# A nanobody against a Sphingomonadales glutathione S-transferase

A tyrosine in a loop near the N-terminus of this glutathione S-transferase offered a binder both an aromatic ring to lean on and a hydroxyl for hydrogen bonding. Helices supplied most of the remaining site, mixing nonpolar side chains with arginines.

The target sequence was: MTHHLKLFHAYTACTRVTLTALEHVGAVYDDELLDMARGEHRAPEFLAVNSQGKVPSLLVDGALLTENGAILRWLDSEYPKAGLFPRTVSDIEYARQTGDLFWLSSGWHPYARAVKVPSLWTTGDIAPVRERGTQLVTGVVRQLEQRLAGQDWWYGSDWSIIDTYLWWACVNAEIGGFDLSAFGGIADWRARNEAHPSLVRALAREQAALQRKRSEYA

The starting nanobody (VHH) was: AVQLQASGGGFVQPGGSLRLSCAASGFTDNNYADNWFRQAPGKEREFVSEILWVGIFPYYADSVKGRFTISRDNSKNTVYLQMNSLRAEDTATYYCAKIRISGDDDGNHNYWGQGTQVTVSS

In silico complex, binder last:
Amino acid sequence: MTHHLKLFHAYTACTRVTLTALEHVGAVYDDELLDMARGEHRAPEFLAVNSQGKVPSLLVDGALLTENGAILRWLDSEYPKAGLFPRTVSDIEYARQTGDLFWLSSGWHPYARAVKVPSLWTTGDIAPVRERGTQLVTGVVRQLEQRLAGQDWWYGSDWSIIDTYLWWACVNAEIGGFDLSAFGGIADWRARNEAHPSLVRALAREQAALQRKRSEYA
Amino acid sequence: AVQLQASGGGFVQPGGSLRLSCAASGFTDNNYADNWFRQAPGKEREFVSEILWVGIFPYYADSVKGRFTISRDNSKNTVYLQMNSLRAEDTATYYCAKIRISGDDDGNHNYWGQGTQVTVSS
């Protein structure tokens, strides 16, 4: 069954993972980039789509689906041969993969936010918040570095969407000032992600949408 | 107080090169995309190029791809635009800008520098 898909996304947001998954599975979809600097995520038009004012927001035949973990699992079930996640041989292995999705949304993302936008966590001095965020990000990047010792990708010899999500989380922290270059054990993996055709297409789509938004600043 | 100071404009012959600089001060975080825009007399301001603080994901308007290169020196908090193979149609006032990239309503704004003039003429 073919669905009408529309993704609302924002520049540099975790919607890069969503776009990569859509490109990877070969989905036909429309996209709309929200200009966060102009408050489009809080405009009445978007709040009517998602009252929380957040991205990703995926409309599936007009019905709202939110959270990357949920969207990625739904796409995997709809496009099972695309290989967004490794085939599992047990319910426990499947649950561990799902746990990695939760870890990204509940750990990596908030830690990076403390580095990137510490003012969201405090009305006081931002320096201690940024310092603690840096410590937390260091811990999770070390775990990634250790996991990649002796293998190309998070789950082994084959890429999965989890590698894109981990890549995005690393870059998100880096945008906020985290020194990712200090972690040499992820350098080849980062380059492999950035050369991955599905990510290349996702970033090209994001850039086209962003260029249209930047032209409106005239 | 935040400031953006663009410099490096001038007169150049077609086919020549210029390097623009945009020095930033007073900013408390890196949650901005660094941009160059340009405006020729009697025309709308148009997008030229954008780069993130870490120097990744640069991109360009089609009219300048392959000729212009955007870059950053984070130790100087300065953005550059290397303009090669200049053409008469590149004549414009060039503006640097910092465009907020956070999706959260944190009260920060977009900031624009004063322009620097680039004139490409024989």

All structures and changes in binding described here were predicted, not measured. Numbering runs sequentially along each chain and follows no antibody scheme. Each round mutated the working design, meaning the best variant so far, and was compared with it.

## CDR2 and the neighbouring loops

Round 1 changed D to E at position 29, in CDR1, and E to V at position 50, in CDR2. D29 had grazed target R130, while E50 had lain against target Y11, hydrogen-bonded to it and formed a salt bridge with target R214. The mutations were predicted to render the nanobody far less potent at binding and were dropped. No reliable pose emerged. Valine can make neither polar bond, a likely cause, although position 29 may have contributed.

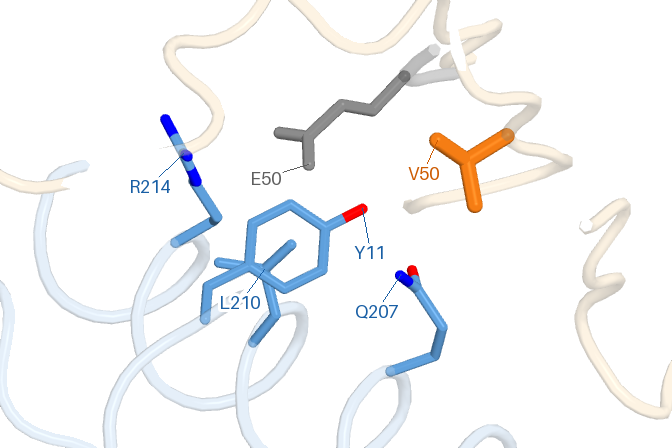
E to V at position 50, with the old side chain gray, the new one orange, and target Y11, Q207, L210 and R214 blue. The close-ups each come from a single predicted structure, whose polar contacts are dashed; the discussion ignores those that don't recur across predictions.

Round 2 combined F to Q at position 57, in CDR2, with G to L at position 103, in CDR3. F57 had rested on target R16, W167, V171 and L203, and the G103 backbone had hydrogen-bonded to target H41. Computationally, this variant bound very unfavorably compared with the working design, which was retained. Its placement was uncertain. A polar amide probably replaced the ring poorly on this largely nonpolar patch, but that mutation was not tested alone.

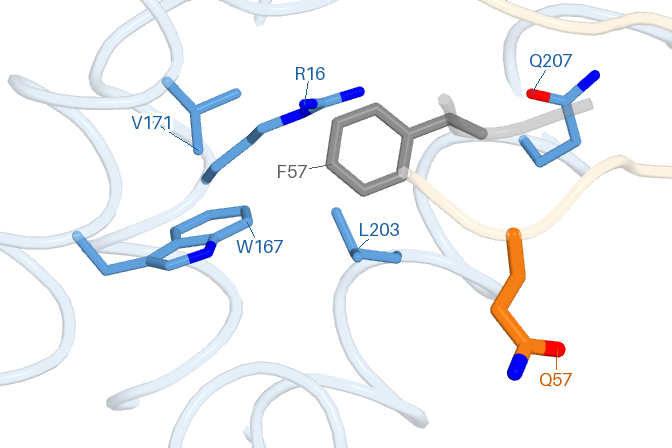
F to Q at position 57, beside target R16, W167, V171, L203 and Q207.

Round 3 changed S to W at position 102, where the CDR3 serine had brushed target M36 and V117. The mutation was a predicted loss for binding and was not kept. Without a dependable model of the complex, there were no new contacts to explain why.

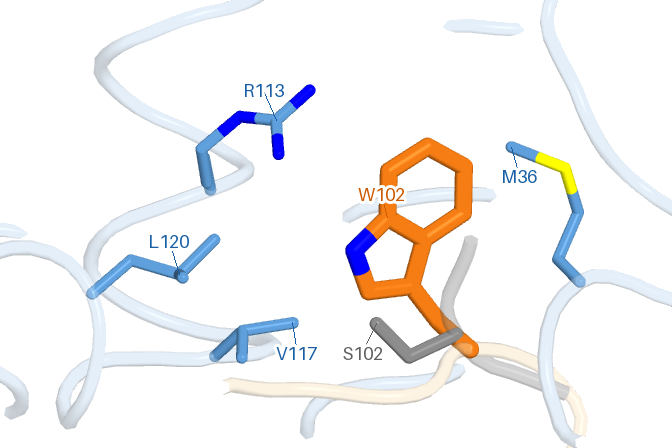
S to W at position 102, with target M36, R113, V117 and L120.

Round 4 changed D to K at position 29, near target R130, and E to D at position 50, the partner of target Y11 and R214. The pair rendered the nanobody much less potent in predicted binding and was discarded. The pose was unresolved. Aspartate keeps the charge but is one methylene shorter, so this round and round 1 suggested that position 50 needed both charge and reach. Both, however, also altered position 29.

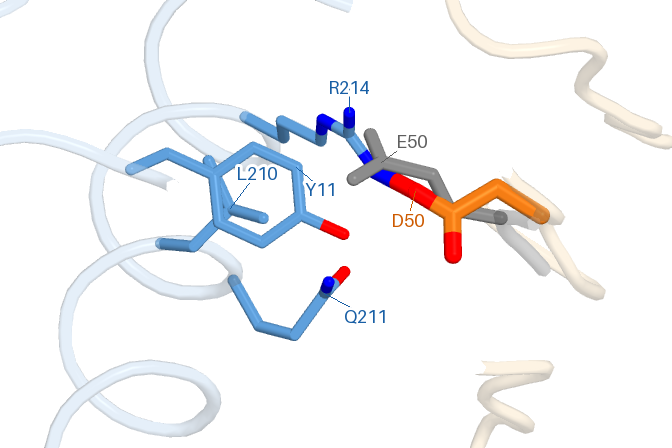
E to D at position 50, with target Y11, L210, Q211 and R214.

## The CDR3 and CDR1 surfaces

Round 5 changed I to L at position 99 and G to L at position 103, both in CDR3. I99 had lain against target R214 and Y217, and G103 had bonded to target H41. In the computation, the variant bound unfavorably compared with the working design and was set aside. It could not be placed with confidence. Leucine allows fewer backbone conformations than glycine and branches differently from isoleucine, and either difference could have disturbed the loop.

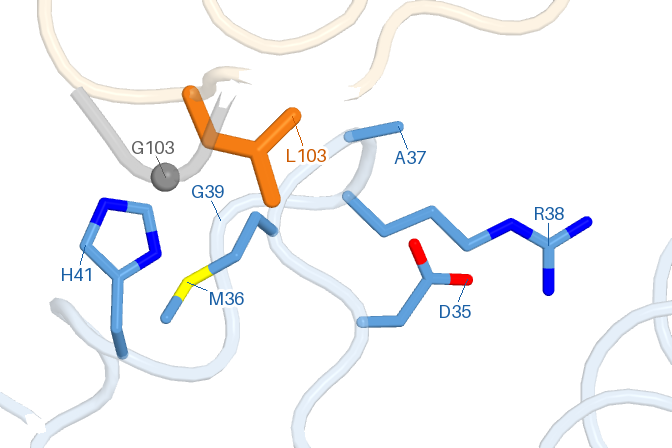
G to L at position 103, with the variant laid onto the earlier pose beside target D35 through G39 and H41.

Round 6 paired D to F at position 29 with R to S at position 100, in CDR3. The old residues had only skimmed target R130 and A37, respectively. This was a large predicted loss for binding, and neither mutation was kept. No trustworthy pose resulted, and such faint original contacts did not account for the size of the effect.

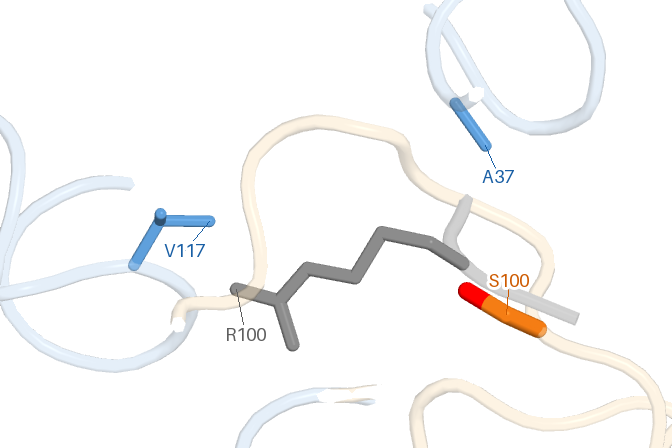
R to S at position 100, with target A37 and V117.

Round 7 changed N to V at position 30 and N to Q at position 35, both in CDR1. N30 had lightly touched target I175 and G177, and N35 had just reached target R214. The mutations were predicted to leave the nanobody far less potent at binding, so the starting sequence remained the working design. The bound geometry was unclear. The asparagines may have supported the nanobody's own shape, but the contacts gave no explanation.

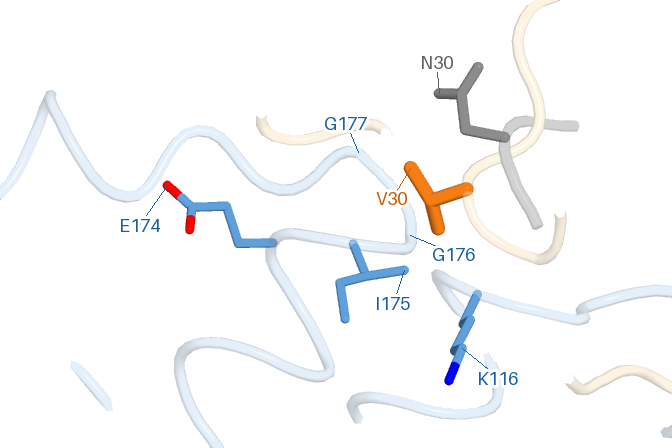
N to V at position 30, with the variant laid onto the earlier pose beside target K116 and E174 through G177.

## Around target E174, I175 and L120

Round 8 changed W to P at position 53, in CDR2, and D to E at position 104, in CDR3. W53 had leaned on target G177, and D104 on target L120. Computationally, the variant bound favorably compared with the working design and replaced it. P53 now met target I175, while E104 stayed against target L120. The compact proline ring may have suited the nonpolar isoleucine, or the longer acid may have fitted better; the round did not separate them.

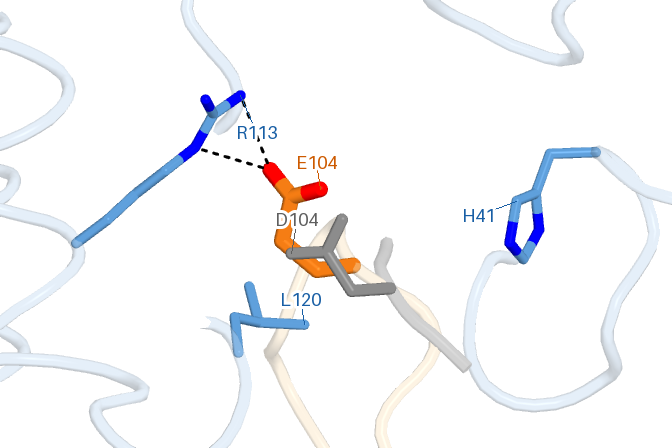
D to E at position 104, with target H41, R113 and L120.

Round 9 changed I to T at position 56, in CDR2, and N to D at position 110, in CDR3. I56 had pressed against target E174, and N110 had grazed target A37 and Y217. The pair was a loss for modelled binding and was dropped. In a shifted pose, T56 only brushed target E174 and R190, binder L52 left target Y11, and D110 lay near target D35. Reduced packing and repulsion between the two aspartates were both plausible causes.

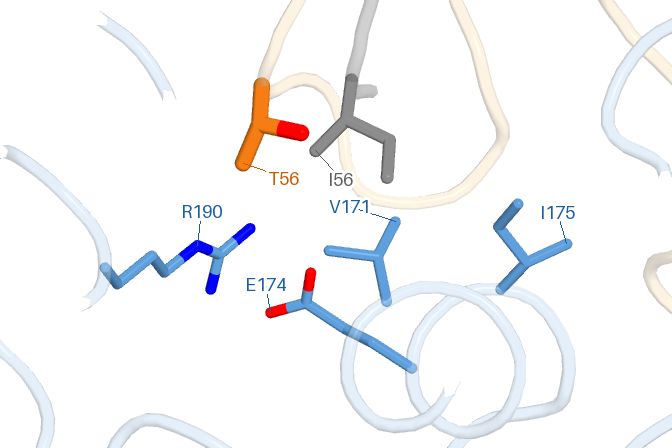
I to T at position 56, with target V171, E174, I175 and R190.

## The middle of CDR3 and its surroundings

Round 10 changed G to L at position 103 alone. In the working design, this glycine made only marginal contact with target M36. The mutation was predicted to render the nanobody less potent at binding and was not retained. Leucine settled against target A10, A13 and M36, and some contacts formed elsewhere, but binder F37, F47 and L52 parted from target Y217, R214 and I175, respectively. Accommodating the side chain apparently cost more than its packing returned.

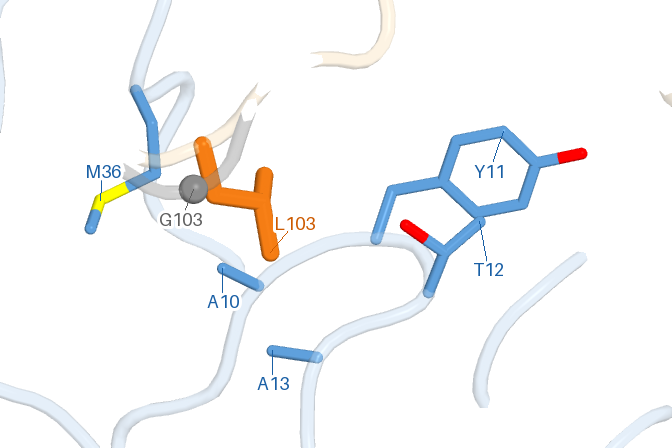
G to L at position 103, with target A10 through A13 and M36.

Round 11 combined S to W at position 102 with D to S at position 105. S102 had skimmed target M36 and V117, and D105 had formed a salt bridge with target R42. In the model, this variant bound favorably compared with the working design, and both mutations were carried forward.

The pose shifted, with W102 merely grazing target V117 and S105 making no lasting contact. Binder E104 took over the bridge to target R42, and binder E50 and I101 gained packing against target Y11. Since the same tryptophan had been unfavorable in round 3, its effect probably depended on the accompanying serine or the mutations from round 8.

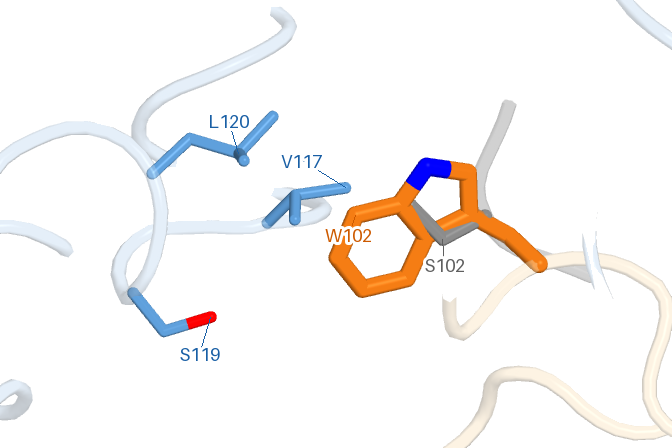
S to W at position 102, with target V117, S119 and L120.

Round 12 changed P to R at position 53 and H to P at position 109, in CDR3. P53 had rested on target I175, and H109 had lightly touched target A37. Together they were a predicted loss for binding and were discarded. R53 hydrogen-bonded to the backbone of target E174, while P109 found no steady partner. Binder L52, I56 and F57 lost target T12, E174 and V171, respectively, though L52 and F57 found other contacts. The new bond perhaps failed to offset this rearrangement, or proline may have strained CDR3.

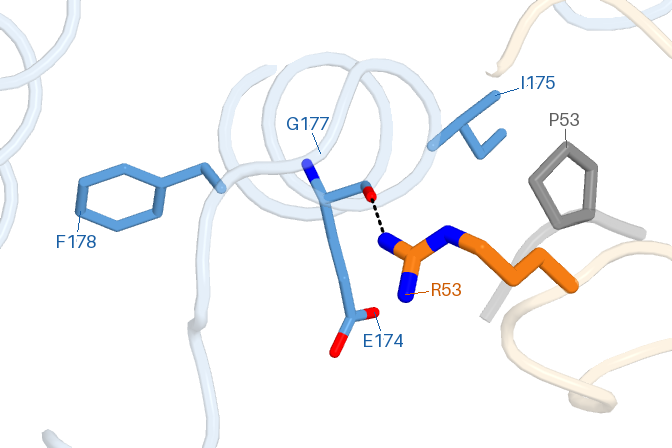
P to R at position 53, with target E174, I175, G177 and F178.

Round 13 changed W to P at position 102, where the tryptophan had just reached target V117. The mutation rendered the nanobody far less potent in computed binding, and the tryptophan stayed. No convincing pose was found. Proline restricts the backbone and lacks an amide hydrogen, so distortion of CDR3 seemed a likelier cause than the loss of so light a contact.

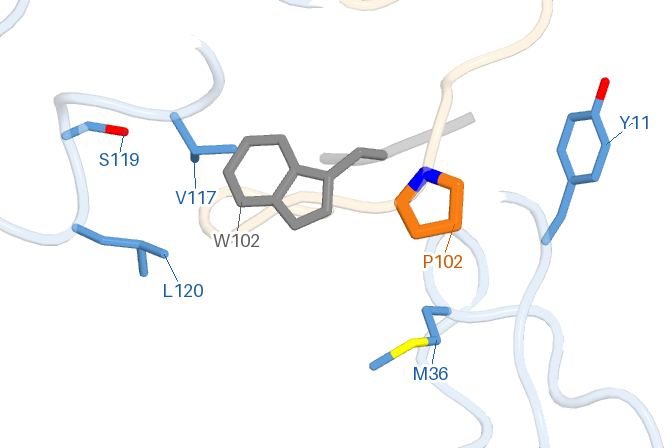
W to P at position 102, with target Y11, M36, V117, S119 and L120.

## CDR3 against target A37 to R42

Round 14 changed R to V at position 100, where the arginine lay against target A37. Computationally, the variant bound very unfavorably compared with the working design and was set aside. Valine scarcely reached A37, and the pose moved. CDR1 gained contacts, but binder E50 lost its hydrogen bond and packing with target Y11, and binder F57 left target W167. Arginine therefore seemed to help hold the wider interface in register, consistent with round 6.

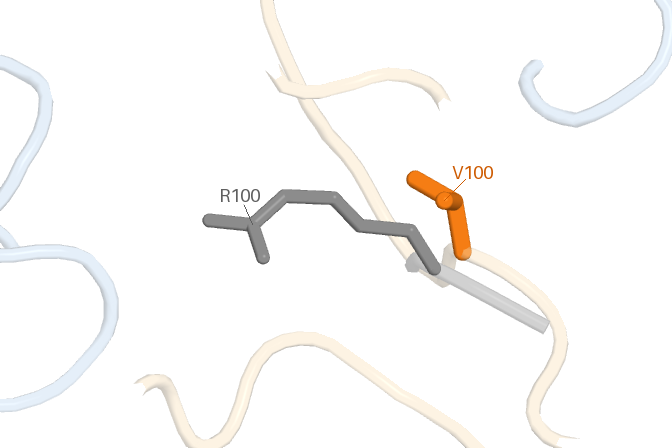
R to V at position 100, with the old binder laid onto the new pose and no target residue near enough to draw.

Round 15 changed N to V at position 110, where the asparagine had brushed target R38. The mutation was a predicted gain for binding and entered the working design. Valine also touched R38 only lightly, but neighbouring binder H109 now lay against target A37 and hydrogen-bonded to its backbone. The benefit was probably indirect, with the β-branched valine favoring a backbone shape that presented the histidine.

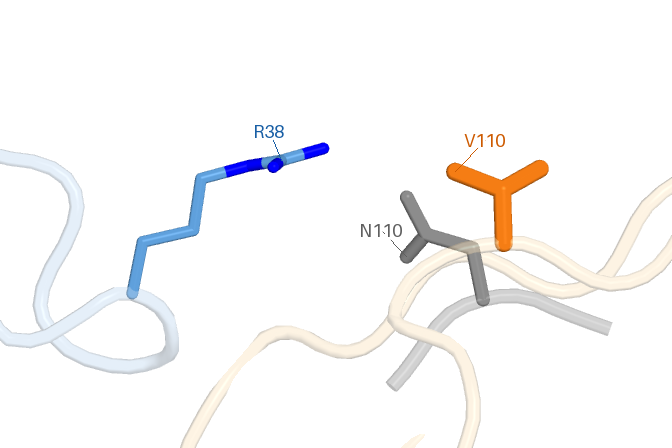
N to V at position 110, beside target R38.

Round 16 changed R to P at position 100 and E to D at position 104. R100 had rested on target A37. E104 had contacted target G39, hydrogen-bonded to its backbone and formed a salt bridge with target R42. The mutations were predicted to render the nanobody less potent at binding and were dropped. In a shifted pose, P100 still met A37, and D104 kept the salt bridge but lost G39. Binder I101 left target Y11, and binder W102 lost packing it had by then acquired on target K116 and I175. The shorter acid, the stiffer backbone or both may have displaced the loop.

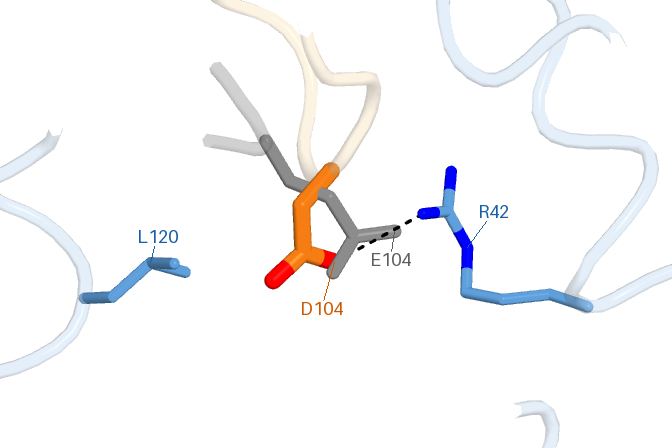
E to D at position 104, with the old binder laid onto the new pose beside target R42 and L120.

## The interface as a whole

The best design was that of round 15, with predicted binding far better than at the start and a confidently modelled interface. It carried W to P at position 53, S to W at position 102, D to E at position 104, D to S at position 105 and N to V at position 110.

Its sequence was: AVQLQASGGGFVQPGGSLRLSCAASGFTDNNYADNWFRQAPGKEREFVSEILPVGIFPYYADSVKGRFTISRDNSKNTVYLQMNSLRAEDTATYYCAKIRIWGESDGNHVYWGQGTQVTVSS

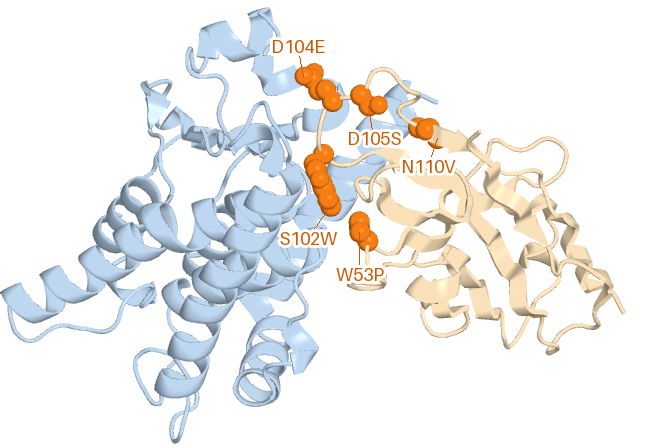
The whole final complex, with the target pale blue, the binder pale orange and side chains that differ from the start as orange spheres.

The predictions favored a binder with glutamate at position 50, long enough to link target Y11 and R214, and with nonpolar L52 and I101 against that tyrosine. On the helical surface, they favored an aromatic ring at position 57 over target W167 and V171, with nonpolar side chains at positions 53 and 56 beside target E174 and I175. In CDR3, they favored arginine at 100, glycine at 103, glutamate at 104 reaching target G39 and R42, and valine at 110 next to the histidine that met target A37. Tryptophan at 102, which ended against target K116 and I175, was favored only in combination with other mutations.

The predictions argued against leucine at 103, valine at 100 and proline at 102. Less certainly, because these came in pairs, they also disfavored shortening either glutamate, making positions 56 or 57 polar, adding prolines elsewhere in CDR3, replacing the CDR1 asparagines at 30 and 35, and placing an acid near target D35.